# A nanobody against a Rhodococcus DUF7352 domain-containing protein

Target sequence: MHGPAAPVPAIHTSDYGIGDRAVRTRTIHRVNFEITDTVTVDLPTGARLLHVAPCRQHPDRRIDLWYECRVGVPARPHTLHVEGTGHPIVDDALYVGTVVASNGLVWHVYLDARLAQEVVLP

Starting nanobody, numbered sequentially along the chain: EVQLQESGGGLVQAGGSLRLSCAASGSISDFSWMGWYRQAPGKQREVVAVIMSSGSTNYVDSVKGRFTISRDNAKNTVYLQMNSLKPEDTAVYYCNVQIGKYGGREEWGKGTLVTVSS

The two are predicted to dock like this:
């Protein structure tokens, strides 16, 4: 005896790749960068930024950024801005996240939108 | 080799002010970070303030609003203006620089003693 049928709309395995398990179109990656006012990182076009945190190996000086992207999309340089609390931000910067470093300093990470290539914010 | 020379420490009464200086032997535009750390007797060294090449600053909460870090690129010098000093600010103050990016080299000054009497 089975429970009631799933209501419509049911999740279709082909709609997000479960039924097409051989087709995995997205991956998750990490870039690591030094805490400095302006830093260049390589991100694939259309990357979805997920999270920032202190780097596990150097939690007072470096930041980890995770992102999701489509398989096979080449990375391009992007500019991040890292600011202390209360400092002005560049007008075309988009908020990514806030990191409390292990030394107690608080850093706010912004993406420079002028050079962004279809990056999706967290 | 970059060399750092601190000056400006001394004895001051609570509520008073001191200005620390750190002169670098090379251009400070090449540094990722410059900053001040302090170590009180029996305690671990802690960050006080940092300044980045753009002039952007950050402070530990215990000194925010009382201390100001600044720099003069023409003199290759970083300053710490310390106002409203408290006995808890008593420590040896060290200048620190991070040279280069990508896990670059740190250099430390010899330190300057600040004593704040009650």
């Amino acid at each position: 005896m089975h429970g009631p049928a799933a209501p419509v709309p049911a999740i279709h395995t082909s709609d997000y790749g479960i039924g097409d398990r051989a087709v995995r179109t997205r991956t998750i990656h990490r870039v690591n960068f030094e805490i400095t006012d302006t830093v260049t990182v390589d991100l694939p076009t259309g990357a979805r930024l997920l999270h920032v945190a202190p780097c596990r190996q150097h939690p007072d000086r470096r930041i980890d950024l995770w992102y999701e992207c489509r398989v096979g999309v080449p990375a391009r340089p992007h500019t991040l801005h890292v600011e202390g609390t209360g400092h002005p931000i560049v007008d075309d910067a988009l908020y990514v996240g806030t990191v409390v470093a292990s030394n107690g300093l608080v850093w706010h990470v912004y993406l420079d939108a002028r050079l962004a290539q279809e990056v999706v914010l967290p | 080799e970059v060399q750092l020379q601190e000056s400006g420490g001394g004895l001051v009464q609570a509520g008073g002010s001191l200005r620390l200086s750190c002169a670098a032997s090379g251009s400070i535009s090449d540094f990722s970070w410059m900053g001040w750390y302090r170590q009180a007797p029996g305690k671990q060294r802690e960050v006080v303030a940092v300044i980045m090449s753009s002039g952007s600053t950050n402070y530990v909460d215990s000194v925010k609003g009382r201390f100001t870090i600044s720099r003069d690129n023409a003199k290759n010098t970083v300053y710490l203006q310390m106002n409203s000093l408290k006995p808890e600010d008593t420590a040896v103050y060290y200048c620190n620089v991070q040279i280069g990016k990508y896990g670059g080299r740190e250099e430390w000054g010899k330190g300057t003693l600040v004593t704040v009497s009650s």

All structures here are computed, and so is every verdict on whether a substitution strengthens, weakens or maintains binding; nothing is measured.

## CDR1 and CDR2 at the target's loops

S56A scores below the starting design, which remains the current lead. The binder's Ser56, in CDR2, donates a hydrogen bond to target Glu83. Alanine has no hydroxyl to offer, and the mutant cannot be placed reliably on the target, suggesting that this bond helps anchor the loop.

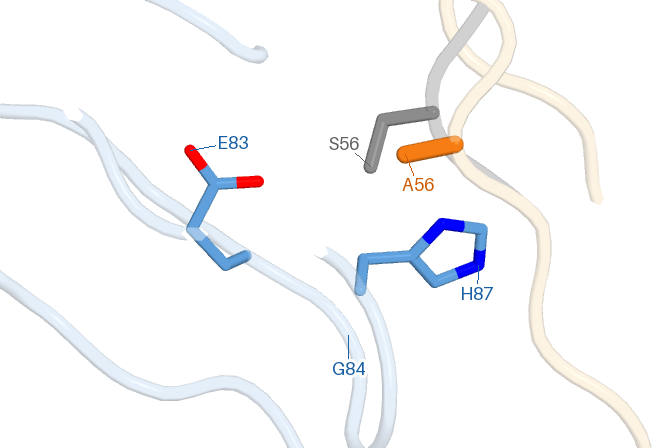
S56A near Glu83, Gly84 and His87, with the old side chain gray, the new one orange and target residues blue. Only one of the repeated predictions is pictured each time, with dashes for its possible hydrogen bonds; some don't hold up in repeat predictions, and the text doesn't count them.

S32N+G55K is a better predicted binder and becomes the current lead. In CDR1, Ser32 only grazes target Glu34 and Thr36, whereas the longer Asn32 hydrogen-bonds to Thr36 and the Ile35 backbone and rests against Thr36. Lys55 merely brushes target His87, where glycine had no stable contact. The new contacts point toward Asn32, though this pair cannot separate the contributions.

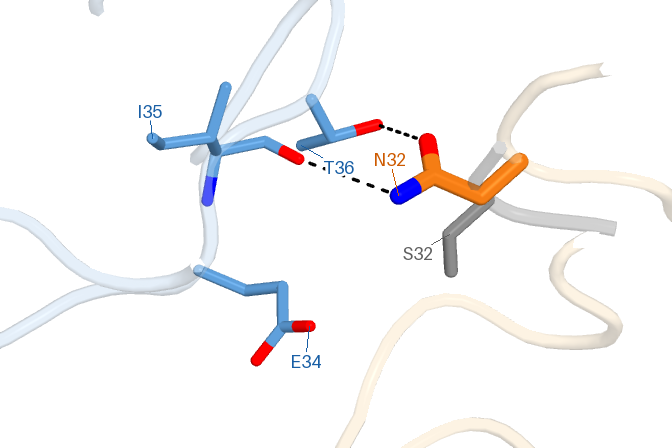
S32N beside target Glu34, Ile35 and Thr36.

M52L scores above the current lead and is carried forward. Leucine keeps this CDR2 position against target Thr36, Asp37 and Trp107 but gives up methionine's contact with Ile35. The contacts do not explain the gain; perhaps the less flexible side chain costs less to hold in place.

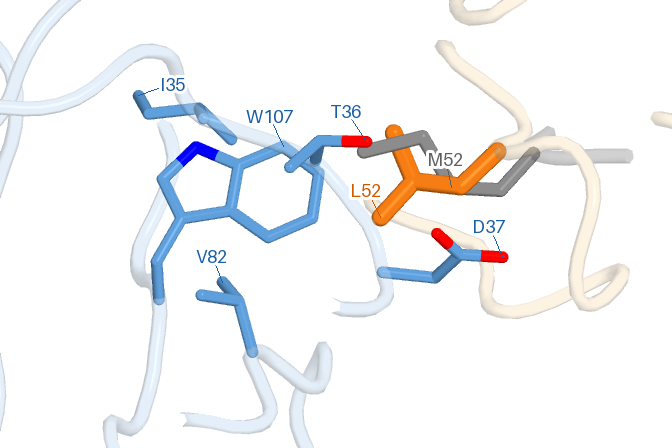
M52L among target Ile35, Thr36, Asp37, Val82 and Trp107.

N32H+L52M is a poorer predicted binder. His32 keeps the bond to the target's Ile35 backbone but trades Thr36 for Glu34, while Met52 touches the same residues as leucine. Undoing the previous substitution may account for some of the decline, so histidine's share is unclear.

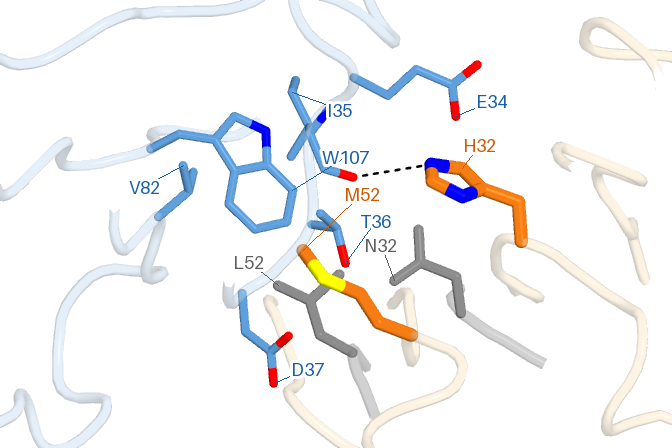
N32H+L52M with target Glu34 through Asp37, Val82 and Trp107.

S54N+S56Y scores far below the current lead, with no dependable binding mode. Before the change, the binder's Ser54 backbone bonds to target Asp37, and Ser56 bonds to Glu83 and the Gly84 backbone while lying against His87. A tyrosine ring probably cannot reproduce serine's short-range bonds, although Asn54 may also contribute.

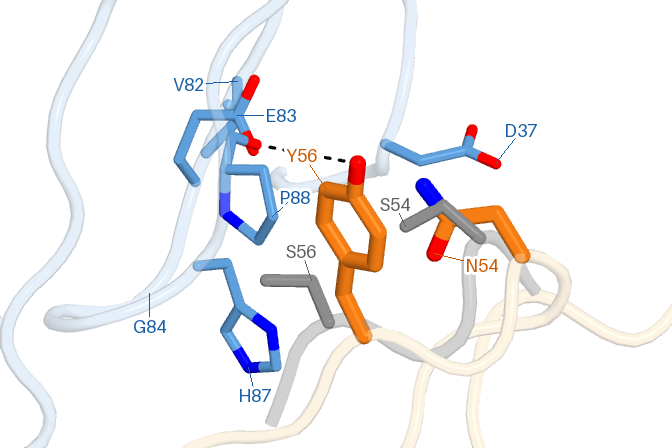
S54N+S56Y near target Asp37, Val82, Glu83, Gly84, His87 and Pro88.

## CDR2 and CDR3 along the target's strands and loops

With N58D+Q98Y, the design scores below the current lead. Asp58 preserves asparagine's packing against target Leu105 and Trp107 and its bond to the Val106 backbone. In CDR3, Tyr98 replaces a hydrogen bond to target Glu34 with packing against Glu34 and Arg61, and the binder's Asn32 loses its Ile35 backbone bond. Those missing bonds may be the cost.

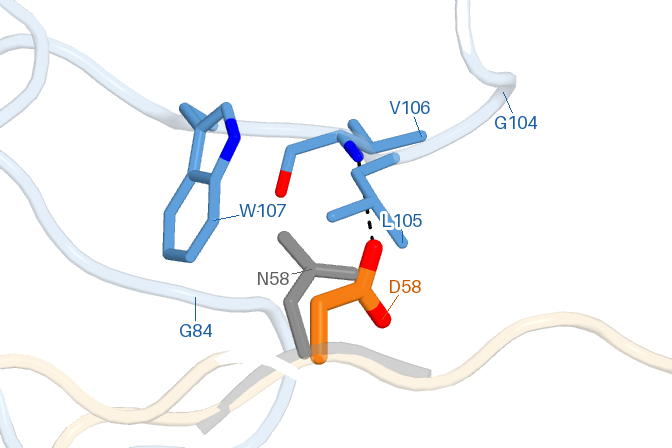
N58D beside target Gly84 and Gly104 through Trp107.

S54T+Y102R also gives a poorer predicted binder. Thr54 retains serine's contacts with target Asp37 and adds a hydrogen bond, but Arg102 finds no lasting partner where tyrosine lay against target Val39. The binder's Asn32 also loses its bonds to Ile35 and Thr36. These losses plausibly outweigh the added bond.

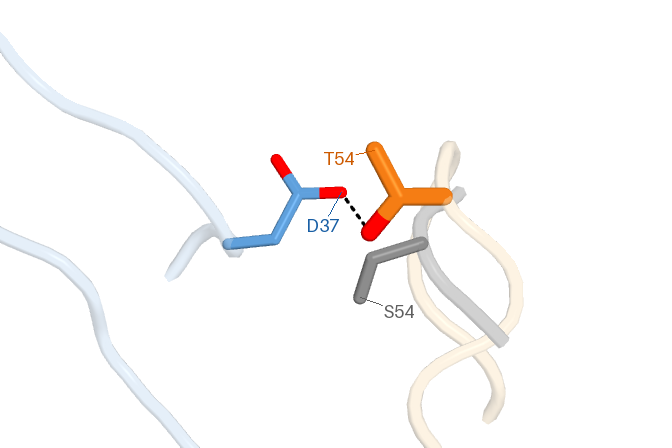
S54T next to target Asp37.

S54Q+Q98Y scores above the current lead and replaces it. Gln54 keeps the contacts with target Asp37 and reaches far enough to hydrogen-bond to Thr38. Tyr98 gives up glutamine's Glu34 bond and lies against target Arg61, while the binder's Asn32 shifts its bonding from Ile35 and Thr36 to Glu34. Q98Y has now appeared in both a losing and a winning pair, so its partner seems to matter.

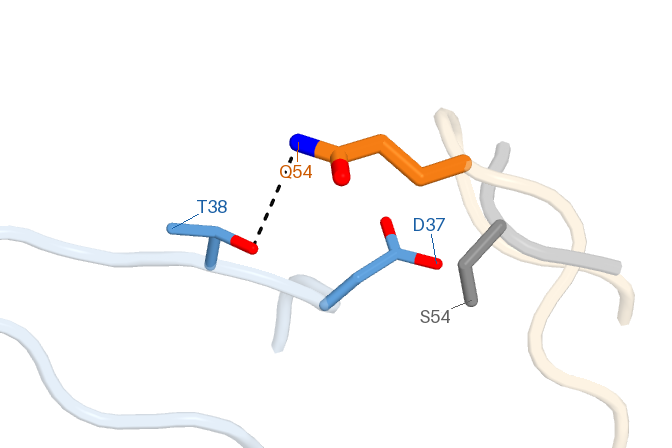
S54Q with target Asp37 and Thr38.

Q54K+G100R is a much poorer predicted binder. Lys54 stays against target Asp37 but loses the Thr38 bond. Arg100 forms a salt bridge with target Glu34 in place of glycine's backbone bond, and the binder's Asn32 loses its contacts with Glu34 and Thr36. Arginine may be displacing CDR1: a new salt bridge can cost more than it brings.

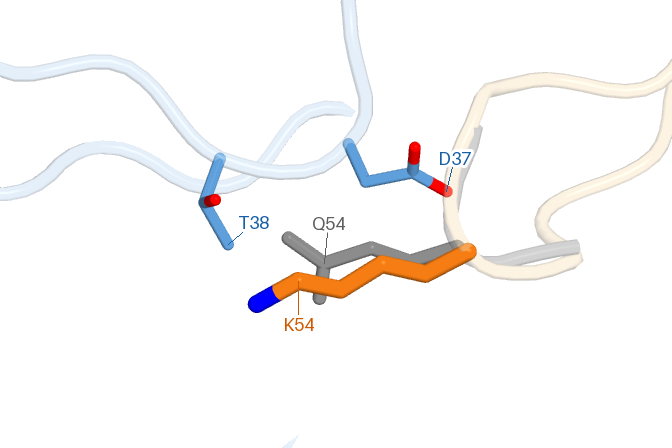
Q54K with target Asp37 and Thr38.

## The binder around target Glu34 and Arg61

The single substitution N32S scores below the current lead. Serine still hydrogen-bonds to target Glu34, and its backbone bonds to Thr36, but asparagine's packing against both disappears. The binder's Trp33 also loses touch with target Leu105. Asparagine thus appears to supply useful bulk as well as polarity.

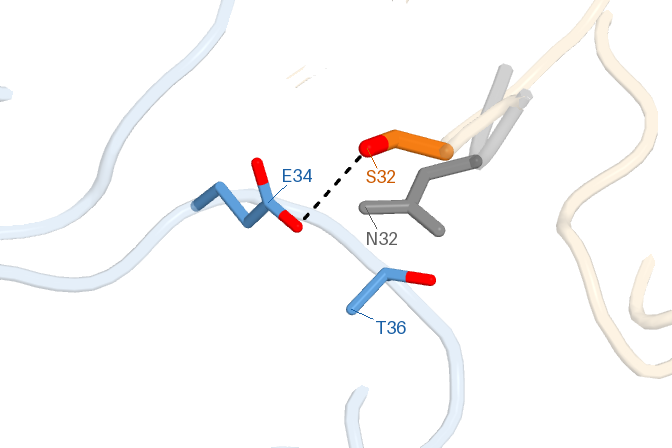
N32S beside target Glu34 and Thr36.

Y98F yields a poorer predicted binder. Both rings lie against target Arg61, as aromatic groups often do with arginine, so the contacts leave the decline unexplained. Tyrosine's hydroxyl may simply suit these charged surroundings better.

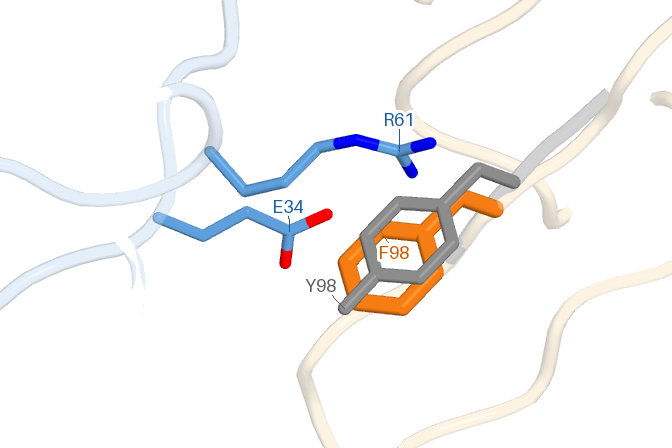
Y98F near target Glu34 and Arg61.

W33Q+N58D scores above the current lead and takes its place. The binder's Trp33 packs against target Ile35, Arg61, Leu105 and Trp107. Gln33 gives up the last two but hydrogen-bonds to the Arg61 side chain and to the backbones of Ile35 and Arg61. Asp58 keeps most of asparagine's contacts, losing Gly84, and the binder's Leu52 and Ser56 now reach target Val82. Glutamine's amide, both donor and acceptor, is a plausible source of the gain, but it is not tested alone.

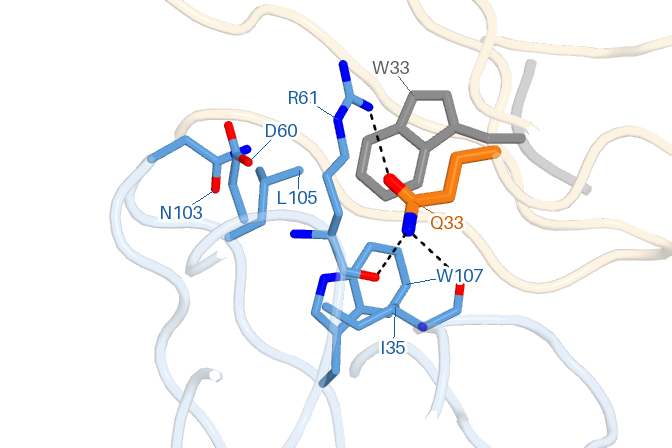
W33Q among target Ile35, Asp60, Arg61, Asn103, Leu105 and Trp107.

Q33L+Y98A falls far below the current lead, and its position on the target becomes uncertain. Leucine cannot make Gln33's side-chain hydrogen bonds, and alanine removes the ring that lay against target Arg61. Stripping two partners from that arginine at once probably explains the drop.

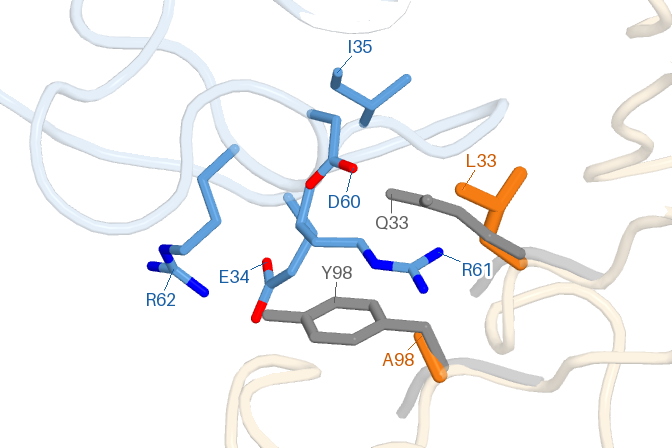
Q33L+Y98A laid onto the earlier design's pose, near target Glu34, Ile35, Asp60, Arg61 and Arg62.

## CDR2 between target Asp37 and Trp107

S53D+Y98H is a far poorer predicted binder, with no reliable docked structure. The binder's Ser53 hydrogen-bonds to target Thr36 and Asp37, so aspartate would put one negative charge beside another. His98 also offers target Arg61 a smaller ring than tyrosine does. Either could be responsible.

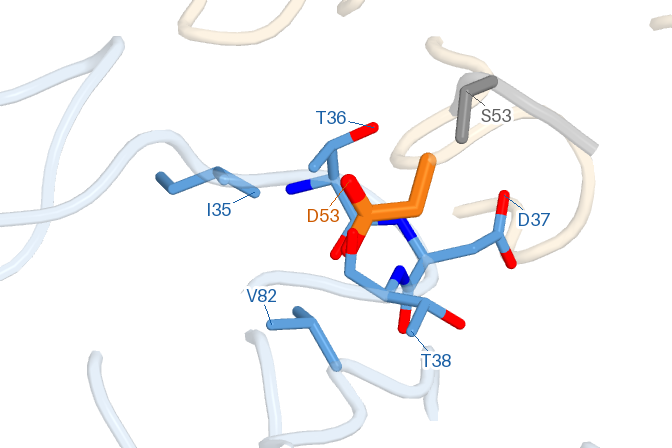
S53D laid onto the earlier design's pose, near target Ile35 through Thr38 and Val82.

L52F+Y98D scores far below the current lead and likewise finds no convincing placement. The binder's Leu52 nestles among target Ile35, Thr36, Asp37, Val82 and Trp107, where phenylalanine may be too bulky. Asp98 could in principle pair with target Arg61, but it removes the ring and may be repelled by nearby Glu34.

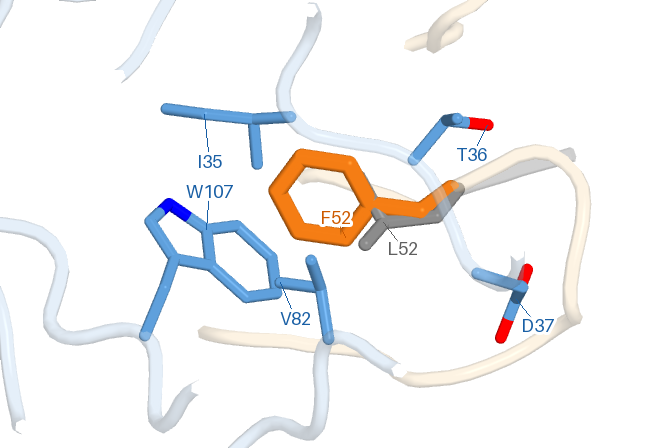
L52F laid onto the earlier design's pose, among target Ile35, Thr36, Asp37, Val82 and Trp107.

V50T+D58E is a poorer predicted binder. Thr50 keeps valine's contact with target Trp107 but loses Leu105. The longer Glu58 still packs against both, yet exchanges the Val106 backbone bond for bonds to target Thr85. A hydroxyl on a hydrophobic patch and the lost backbone bond are both plausible costs.

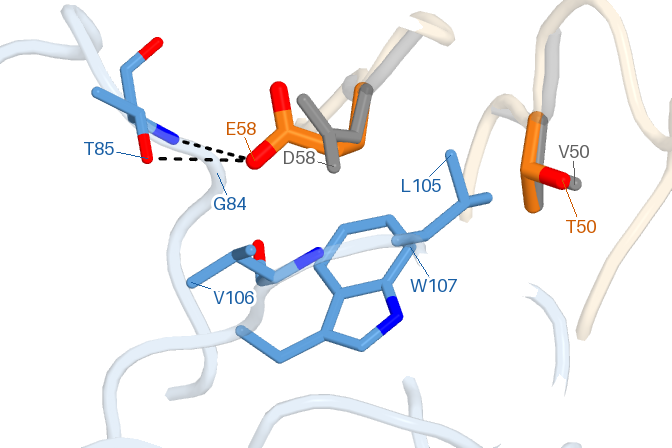
V50T+D58E with target Gly84, Thr85, Leu105, Val106 and Trp107.

## The whole interface

The best design carries S32N+W33Q+M52L+S54Q+G55K+N58D+Q98Y. It scores far above the starting nanobody, and its interface is predicted with confidence.

Final sequence: EVQLQESGGGLVQAGGSLRLSCAASGSISDFNQMGWYRQAPGKQREVVAVILSQKSTDYVDSVKGRFTISRDNAKNTVYLQMNSLKPEDTAVYYCNVYIGKYGGREEWGKGTLVTVSS

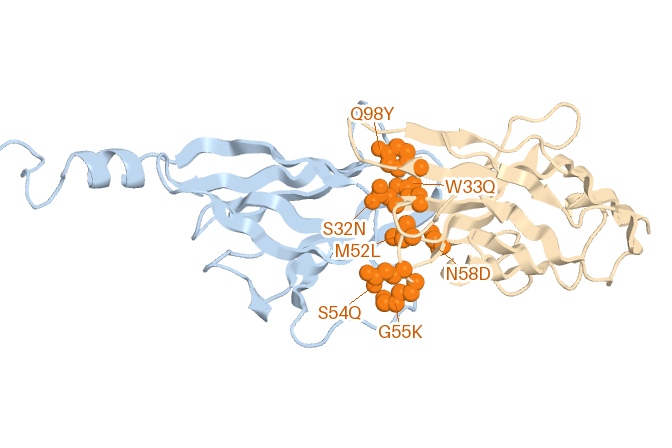
The final complex, with the target pale blue, the binder pale orange and side chains that differ from the start as orange spheres.

The predictions favor a hydrophobic core ringed by hydrogen bonds. The binder's Val47, Val50 and Leu52 cover the patch around target Leu105 and Trp107, with leucine preferred to methionine at 52. Beside them, a short asparagine or aspartate at binder position 58 bonds to the target's Val106 backbone.

CDR2 grips target Asp37 through the backbone of residues 53 to 56 and the hydroxyls of Ser53 and Ser56. Ser56 also bonds to target Glu83, which forms a salt bridge with Lys55, while Thr57 holds target His87. In CDR1, asparagine at 32 is favored against target Glu34 and Thr36. Target Arg61 is met by the binder's Gln33, Asn96, Glu106 and Tyr98, with tyrosine preferred to phenylalanine.

The predictions argue against removing the Ser56 hydroxyl or shrinking Asn32. On the weaker evidence of paired substitutions, they also disfavor bulky rings at binder positions 52 and 56, an acid at 53, leucine at 33, threonine at 50, glutamate at 58, loss of tyrosine at 98, and added positive charge at 54, 100 or 102.